Interviewer: The target is a bacterial type II toxin-antitoxin system RelE/ParE family toxin.

Target sequence: MVGPGYEVEFRPEAQRDLAAQDKRVAQLVIDRIRWLAEHFDEIRPEPLRGRAWRGVFKLRAGAYRVLYTVSRERRIVSVHRVGHRKDIYRAG

Starting nanobody, numbered sequentially: QVQLVESGGGLVRPGGSLRLSCAASGSSFLVYNMGWYRQAPGKQRELVARISVLGRTKYADSVKGRFTISRDNAKNAVYLQMNSLKPEDTAVYYCNARFFSSPETDYWGQGTQVTVSS

A model of the two together, with the target as the first chain:
């Protein structure tokens, strides 16, 4: 039994983002999200800058980024977006 | 589109073991939550074990400690190791794939029979 970890939820946009990645990228990102959820109490989350990104953090996975929020009270990591660092901050 | 084929079922004595395999073909196995369900004659299909995209597992109370679900993303396969089998485990076992939490996206295999009898 591992110690307490965070639960993870994937918002619809993140689900679609992951489904669009090739196998290698999807696996890399999934492994990093798992690591994040298991070790969240031990890390310093990296916040995004700017008012539009208030409360949003990034997780690095090679050239890819995972944008997430966290509820420490509920111990939930909510994954919002997954994408290449060159693309992920772009407004749609 | 995901196609699922189960194997590994058979006849085994109480206390014995079986390992079920579910081979998946099609795109994007990695983004499916996977599960094993079973249906005995005259009963509704029930969850046995589930393994998420992240590898988190959940088990029916009746099988906890005896069954282990696992996935091998490199081989696009899901397994159910069944130990300490009981006559009550007799059923057709089905592999399931679900895109995250969306039940409308369920894919099912054809099933494999497990019979536990003296």
């Amino acid at each position: 039994m591992v110690g307490p970890g965070y639960e993870v939820e994937f918002r619809p946009e993140a689900q679609r983002d992951l489904a669009a990645q090739d196998k290698r990228v999807a696996q890399l990102v999934i492994d990093r999200i798992r690591w994040l959820a298991e070790h969240f109490d031990e890390i310093r989350p990296e916040p995004l800058r700017g008012r539009a990104w208030r409360g949003v953090f990034k997780l690095r996975a090679g050239a890819y980024r995972v944008l997430y929020t966290v509820s420490r009270e509920r111990r939930i990591v909510s994954v919002h977006r997954v994408g290449h660092r060159k693309d992920i901050y772009r407004a749609g | 589109q995901v196609q699922l084929v189960e194997s590994g079922g058979g006849l085994v004595r109480p206390g014995g073991s079986l390992r079920l395999s579910c081979a998946a073909s099609g795109s994007s196995f990695l983004v499916y939550n996977m599960g094993w369900y079973r249906q005995a004659p005259g009963k509704q299909r029930e969850l046995v074990a589930r393994i998420s995209v992240l590898g988190r597992t959940k088990y029916a109370d009746s099988v906890k400690g005896r069954f282990t679900i696992s996935r091998d993303n490199a081989k696009n396969a899901v397994y159910l190791q069944m130990n300490s089998l009981k006559p009550e485990d007799t059923a057709v076992y089905y592999c399931n794939a679900r895109f995250f939490s969306s039940p409308e996206t369920d894919y099912w295999g054809q099933g494999t029979q497990v019979t536990v009898s003296s």

Designer: All structures and binding outcomes here are computational predictions, and none has been measured.

Interviewer: The first mutant combines N33T in the binder's CDR1 with L54Y and G55E in CDR2. How does it fare?

Designer: It is predicted to strengthen binding and becomes the running best. Tyr54 keeps leucine's packing against target Val8 and Phe10, loses Ile33 and a backbone hydrogen bond to Arg34, and gains hydrogen bonds to Glu7 and the Val8 backbone. Both Tyr54 and Glu55 rest against target Arg34, and Glu55 forms a salt bridge with it, which glycine cannot. Binder position 33 makes no lasting contact either way, and Val31 loses target Ala19. The new polar contacts plausibly help, but no single change can be credited.

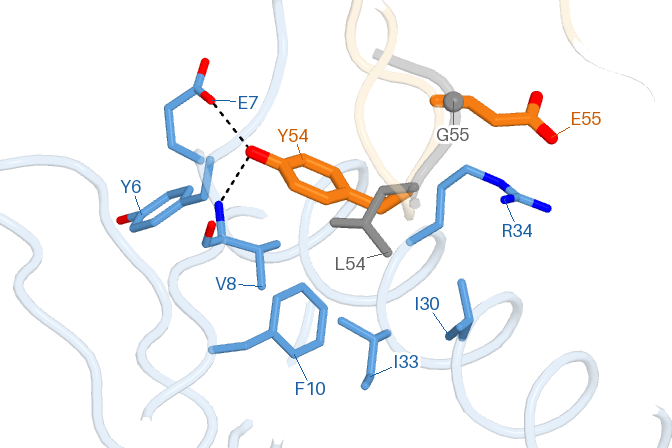
L54Y and G55E near target Glu7, Val8, Phe10 and Arg34, with old side chains gray, new ones orange and target residues blue. In every panel, a dashed line is a polar contact in that particular model; the discussion ignores those that don't recur across predictions.

Interviewer: What about R56H with F99H and S102A?

Designer: That mutant ranks far lower, with no reliable placement on the target. In the running best, Arg56 forms a salt bridge with target Glu7 and hydrogen-bonds to the Tyr6 backbone. In CDR3, Phe99 lies against target Gln15 and Ala19, while Ser102 grazes Gln15. Mostly neutral histidine probably forfeits the salt bridge, though any of the changes could contribute.

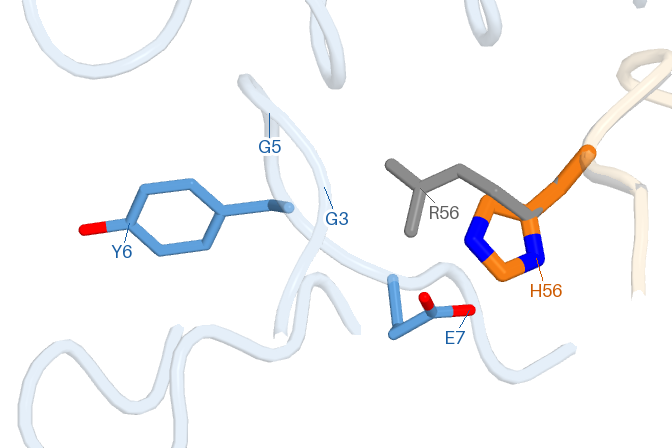
R56H overlaid on the earlier pose, near target Tyr6 and Glu7.

Interviewer: And L30M, in CDR1?

Designer: It is expected to hurt badly. Leu30 nestles against Lys23, Ala26 and Gln27 on a target helix, whereas methionine yields no trustworthy complex. Both are hydrophobic, so leucine's branched shape may matter.

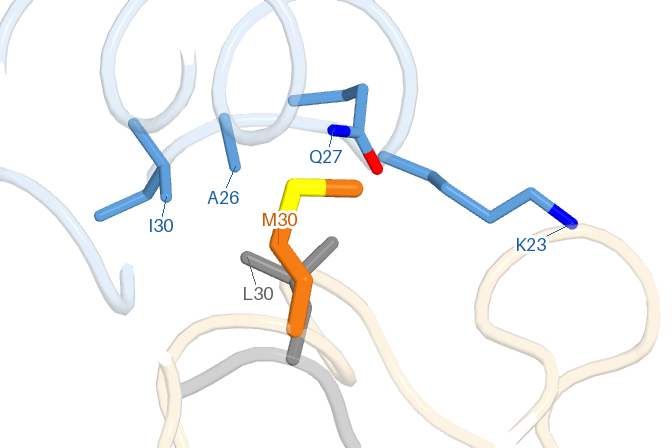
L30M beside target Lys23, Ala26, Gln27 and Ile30.

Interviewer: How do L30I, Y54K and R56K do together?

Designer: They are predicted to weaken binding greatly, and the new contacts are uncertain. Isoleucine reshapes the side chain facing the helix, Lys54 removes the ring lying on target Val8 and Phe10, and Lys56 keeps the charge facing target Glu7 but lacks arginine's broad hydrogen-bonding group. Their effects cannot be separated.

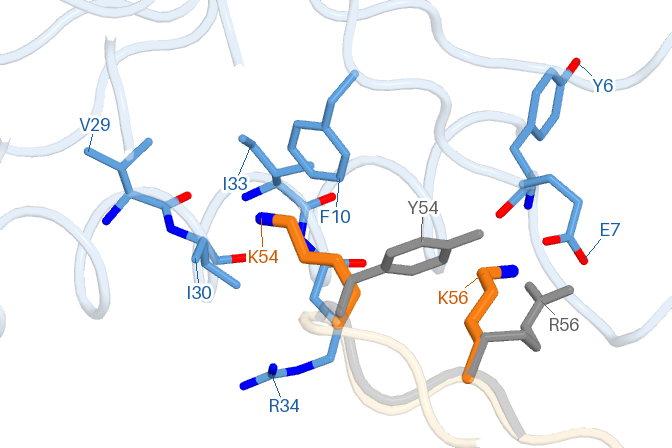
Y54K and R56K overlaid on the earlier pose, near target Glu7, Phe10 and Arg34.

Interviewer: What does L30F do?

Designer: It ranks much lower, without a dependable binding arrangement. A rigid ring may fit poorly where leucine meets target Ala26 and Gln27.

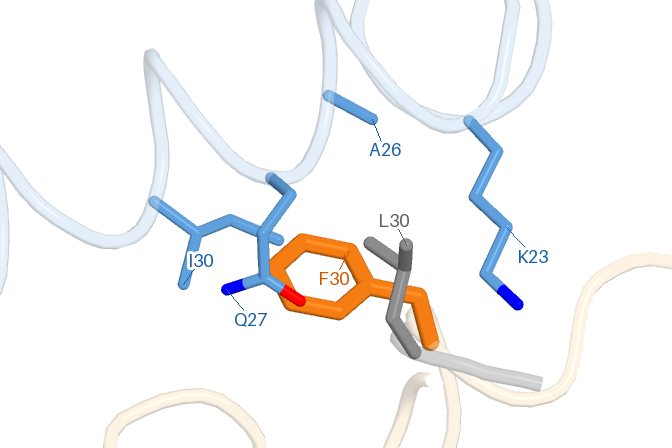
L30F overlaid on the earlier pose, beside target Lys23, Ala26 and Gln27.

Interviewer: And E104D, in CDR3?

Designer: It is predicted to be harmless but no improvement, so Glu104 stays. Neither side chain touches the target consistently, and the charge is preserved.

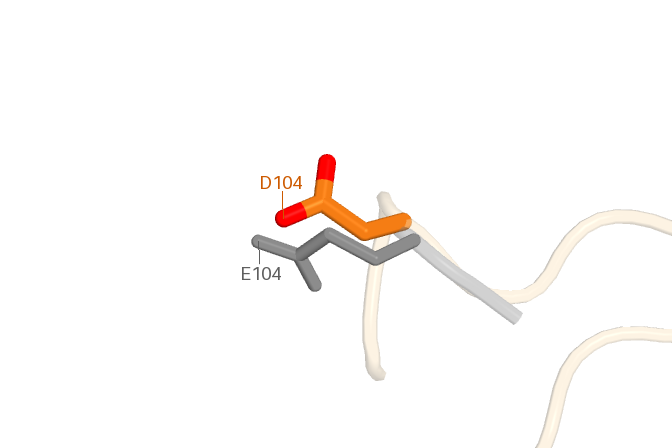
E104D, with no target residue close enough to draw.

Interviewer: What about S102Y in the same loop?

Designer: That is predicted to be very harmful. Serine only brushes target Gln15, and with tyrosine the binder has no convincing placement. The ring may be too bulky for this edge of the interface.

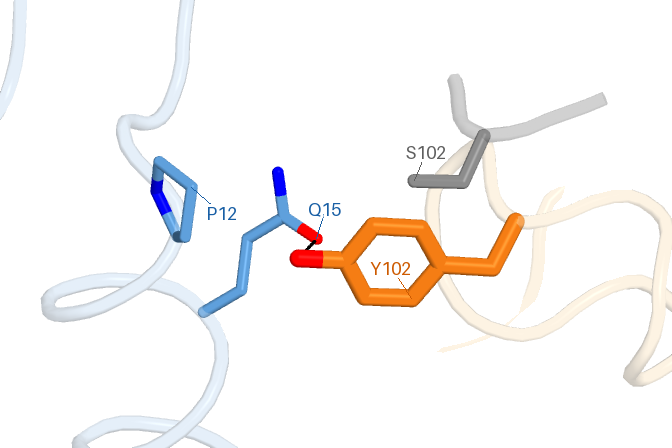
S102Y near target Pro12 and Gln15.

Interviewer: How does Y54E compare?

Designer: It ranks far below the running best, with its contacts unresolved. Glutamate removes the aromatic surface against target Val8 and Phe10, and would put a negative charge near target Glu7, tyrosine's hydrogen-bond partner. Either could be costly.

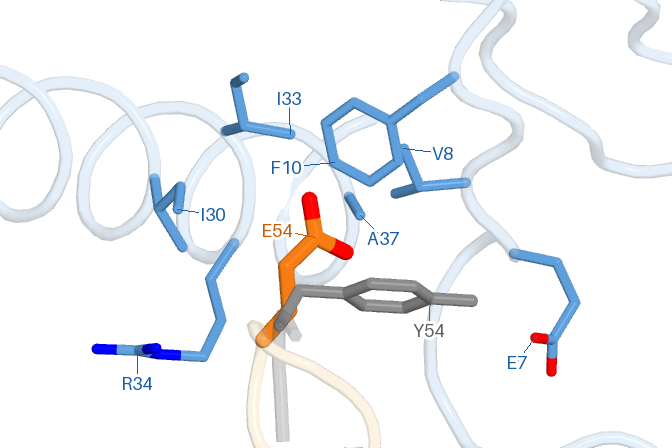
Y54E overlaid on the earlier pose, near target Glu7, Val8, Phe10 and Arg34.

Interviewer: What happens with F100L, in CDR3?

Designer: Binding is predicted to weaken sharply. Phe100 sits against target Phe10, Gln15 and Leu18, while the mutant gives no credible complex. Leucine is hydrophobic too, but probably cannot cover that patch as a flat ring does.

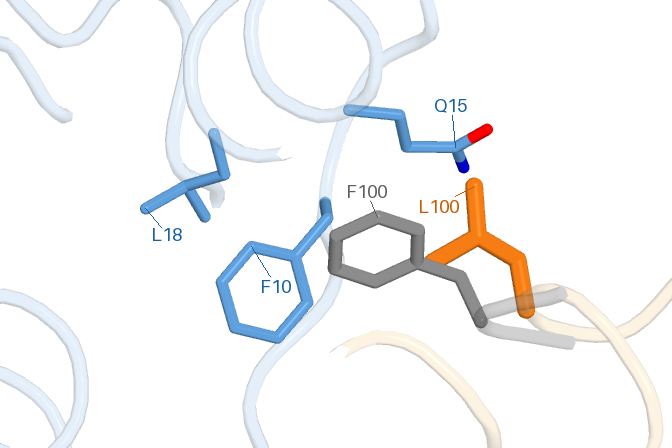
F100L overlaid on the earlier pose, beside target Phe10, Gln15 and Leu18.

Interviewer: And Y54P?

Designer: It is expected to hurt severely, leaving the binder's placement uncertain. Proline cannot reproduce tyrosine's reach or its hydrogen bonds to the target strand at Glu7 and Val8, and it may also distort CDR2.

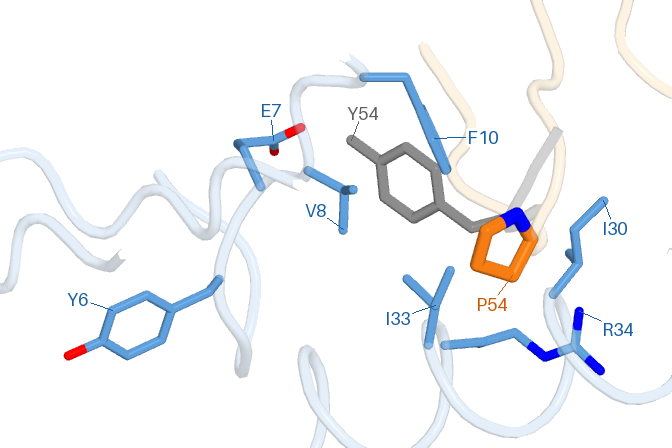
Y54P overlaid on the earlier pose, near target Glu7, Val8 and Phe10.

Interviewer: Suppose L30V, Y54R and S102H come together?

Designer: The mutant ranks far lower, and no reliable contacts emerge. Valine has less reach toward the target helix, Arg54 would bring positive charge beside target Arg34, and histidine adds a ring near target Gln15. Each is a possible cause.

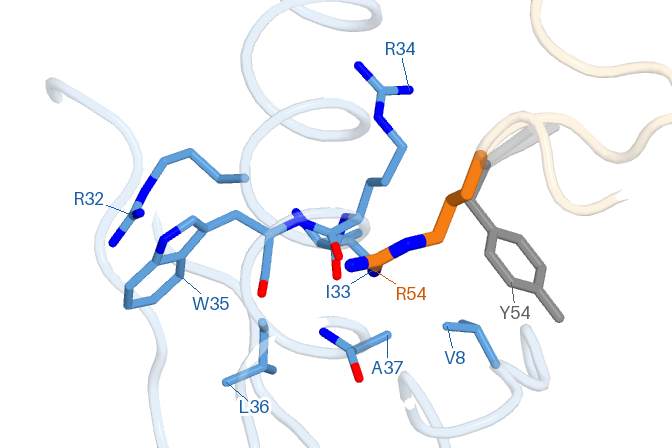
Y54R overlaid on the earlier pose, near target Val8, Ile33 and Arg34.

Interviewer: What about V31E, F99I and F100K?

Designer: Together they are predicted to be highly harmful, with no well-defined complex. Binder Val31 and Phe100 both touch target Leu18, so the changes would bring charges onto a hydrophobic patch, where shedding water is probably costly. Phe99's ring against target Gln15 and Ala19 goes too, so the blame may be shared.

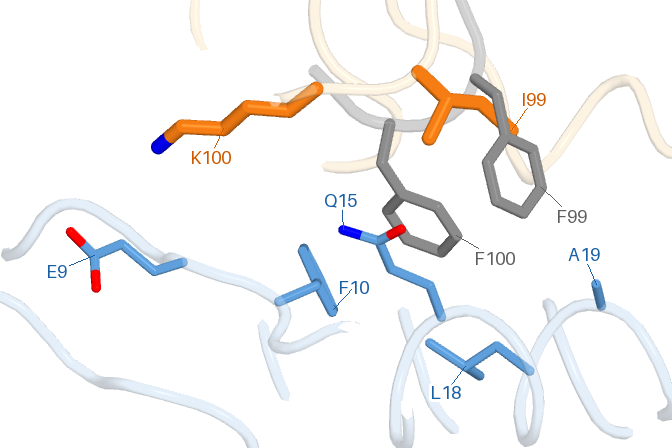
F100K and F99I overlaid on the earlier pose, near target Phe10, Gln15, Leu18 and Ala19.

Interviewer: And R56F by itself?

Designer: It is predicted to weaken binding greatly. Phenylalanine can supply neither arginine's salt bridge to target Glu7 nor its hydrogen bond to the Tyr6 backbone. The mutant's own contacts are uncertain, but those losses are a likely explanation.

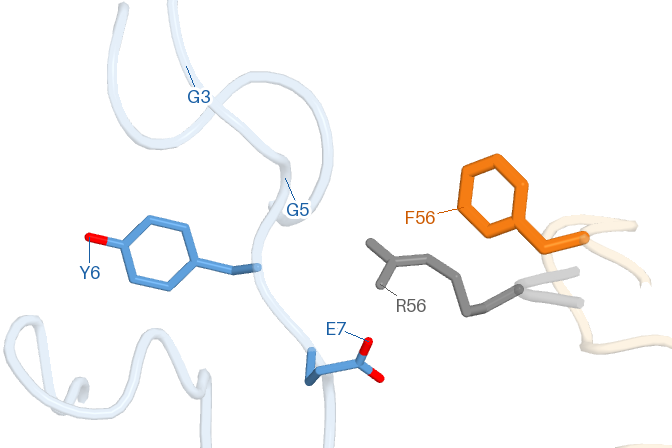
R56F near target Gly5, Tyr6 and Glu7.

Interviewer: How does S102N fare?

Designer: It ranks far higher and joins the running best. Where serine only skims target Gln15, asparagine forms a hydrogen bond with it. Its amide seems to provide the necessary reach without tyrosine's bulk.

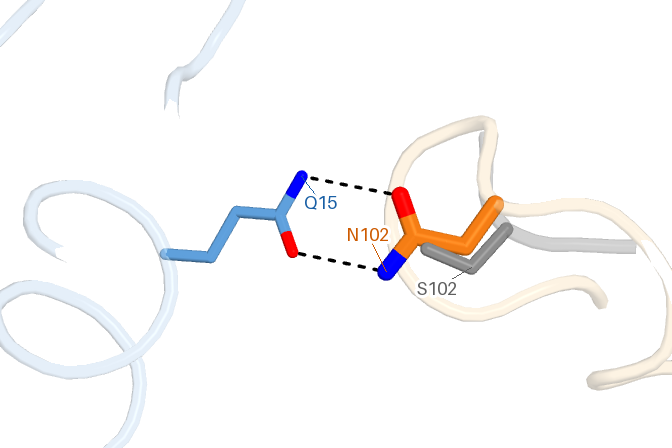
S102N beside target Gln15.

Interviewer: What do Y54W, F99L and F100H do on that background?

Designer: They are expected to hurt a great deal, and the binder lacks a convincing placement. Tryptophan is larger than Tyr54 and has no hydroxyl to offer the target strand. Leu99 removes a ring beside target Ala19, and His100 brings a smaller, polar ring to target Phe10 and Leu18. Which matters most is unclear.

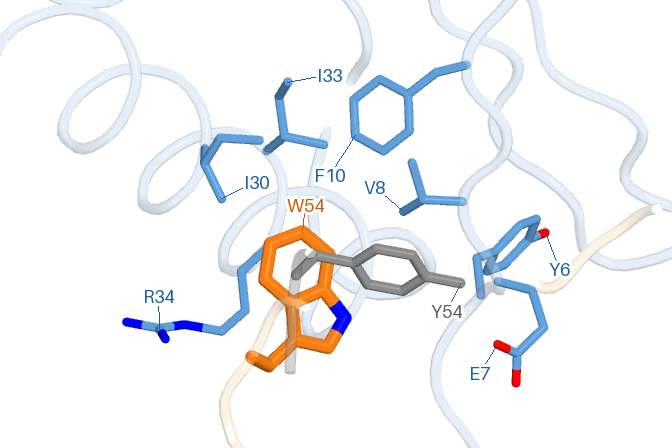
Y54W near target Glu7, Val8, Phe10 and Arg34.

Interviewer: And V31L, in CDR1?

Designer: It is predicted to be helpful and is carried forward. Valine hardly reaches target Leu18, whereas the longer leucine settles against both Leu18 and Ala19. That apparently outweighs binder Leu30 losing target Lys23 and binder Phe99 losing target Gln15.

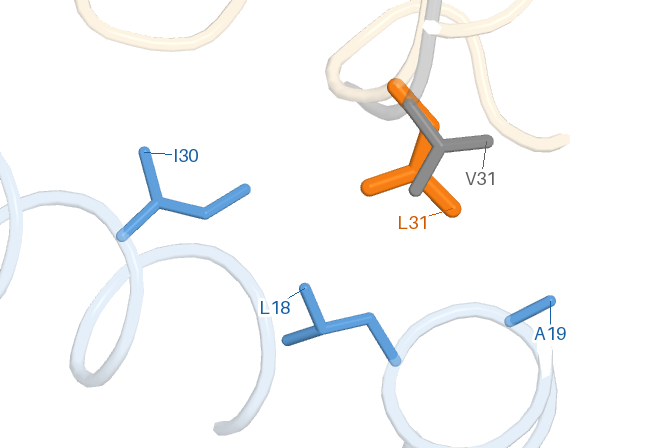
V31L beside target Leu18, Ala19 and Ile30.

Interviewer: What about L31I?

Designer: It ranks much lower, with no dependable complex. Like valine, isoleucine branches next to the backbone, which may keep it from matching leucine's fit against target Leu18 and Ala19.

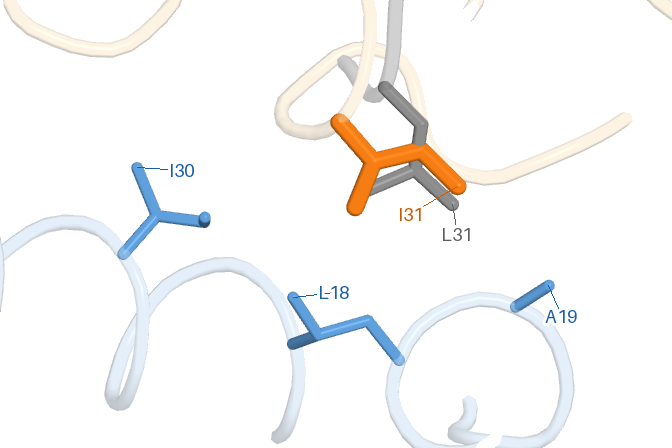
L31I beside target Leu18, Ala19 and Ile30.

Interviewer: And L30T?

Designer: It is predicted to weaken binding, so Leu30 stays. Leucine now contacts target Ala26, Gln27 and Ile30, while threonine keeps only Gln27 and hydrogen-bonds to it. The new bond apparently does not repay the lost hydrophobic packing.

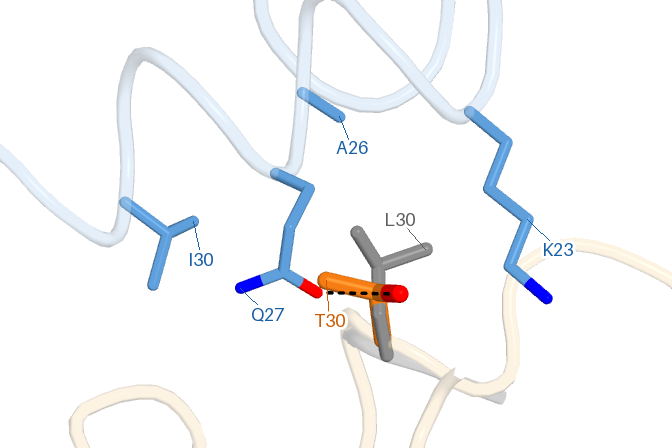
L30T beside target Ala26, Gln27 and Ile30.

Interviewer: Which design is best overall?

Designer: The one carrying V31L, N33T, L54Y, G55E and S102N. It ranks far higher than the start, and its interface is predicted with confidence.

Its sequence: QVQLVESGGGLVRPGGSLRLSCAASGSSFLLYTMGWYRQAPGKQRELVARISVYERTKYADSVKGRFTISRDNAKNAVYLQMNSLKPEDTAVYYCNARFFSNPETDYWGQGTQVTVSS

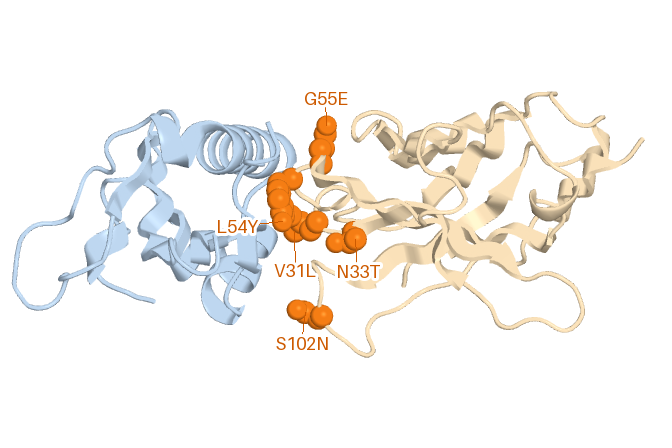
The final complex, with the target pale blue, the binder pale orange and side chains that differ from the start as orange spheres.

Interviewer: So what does this target want from a binder?

Designer: The predictions favor closely fitted hydrophobic side chains along the helices: Leu30 against target Ala26, Gln27 and Ile30, Leu31 against target Leu18 and Ala19, and Phe100 against target Gln15, Leu18 and the adjacent strand's Phe10. Binder Val53 also meets Phe10, and Tyr54 combines aromatic packing with hydrogen bonds to that strand.

Around these, they favor complementary polar groups: positive Arg56 for target Glu7, the Asn102 amide for target Gln15, and negative Glu55 for target Arg34, although that change is never assessed alone. The binder's unchanged framework Asn73 hydrogen-bonds to target Lys23 and Gln27.

They disfavor glutamate or proline at binder position 54, phenylalanine at 56, tyrosine at 102 and losing the ring at 100. Even conservative replacements for leucine at 30 and 31 rank far lower, suggesting that shape matters here as well as hydrophobicity.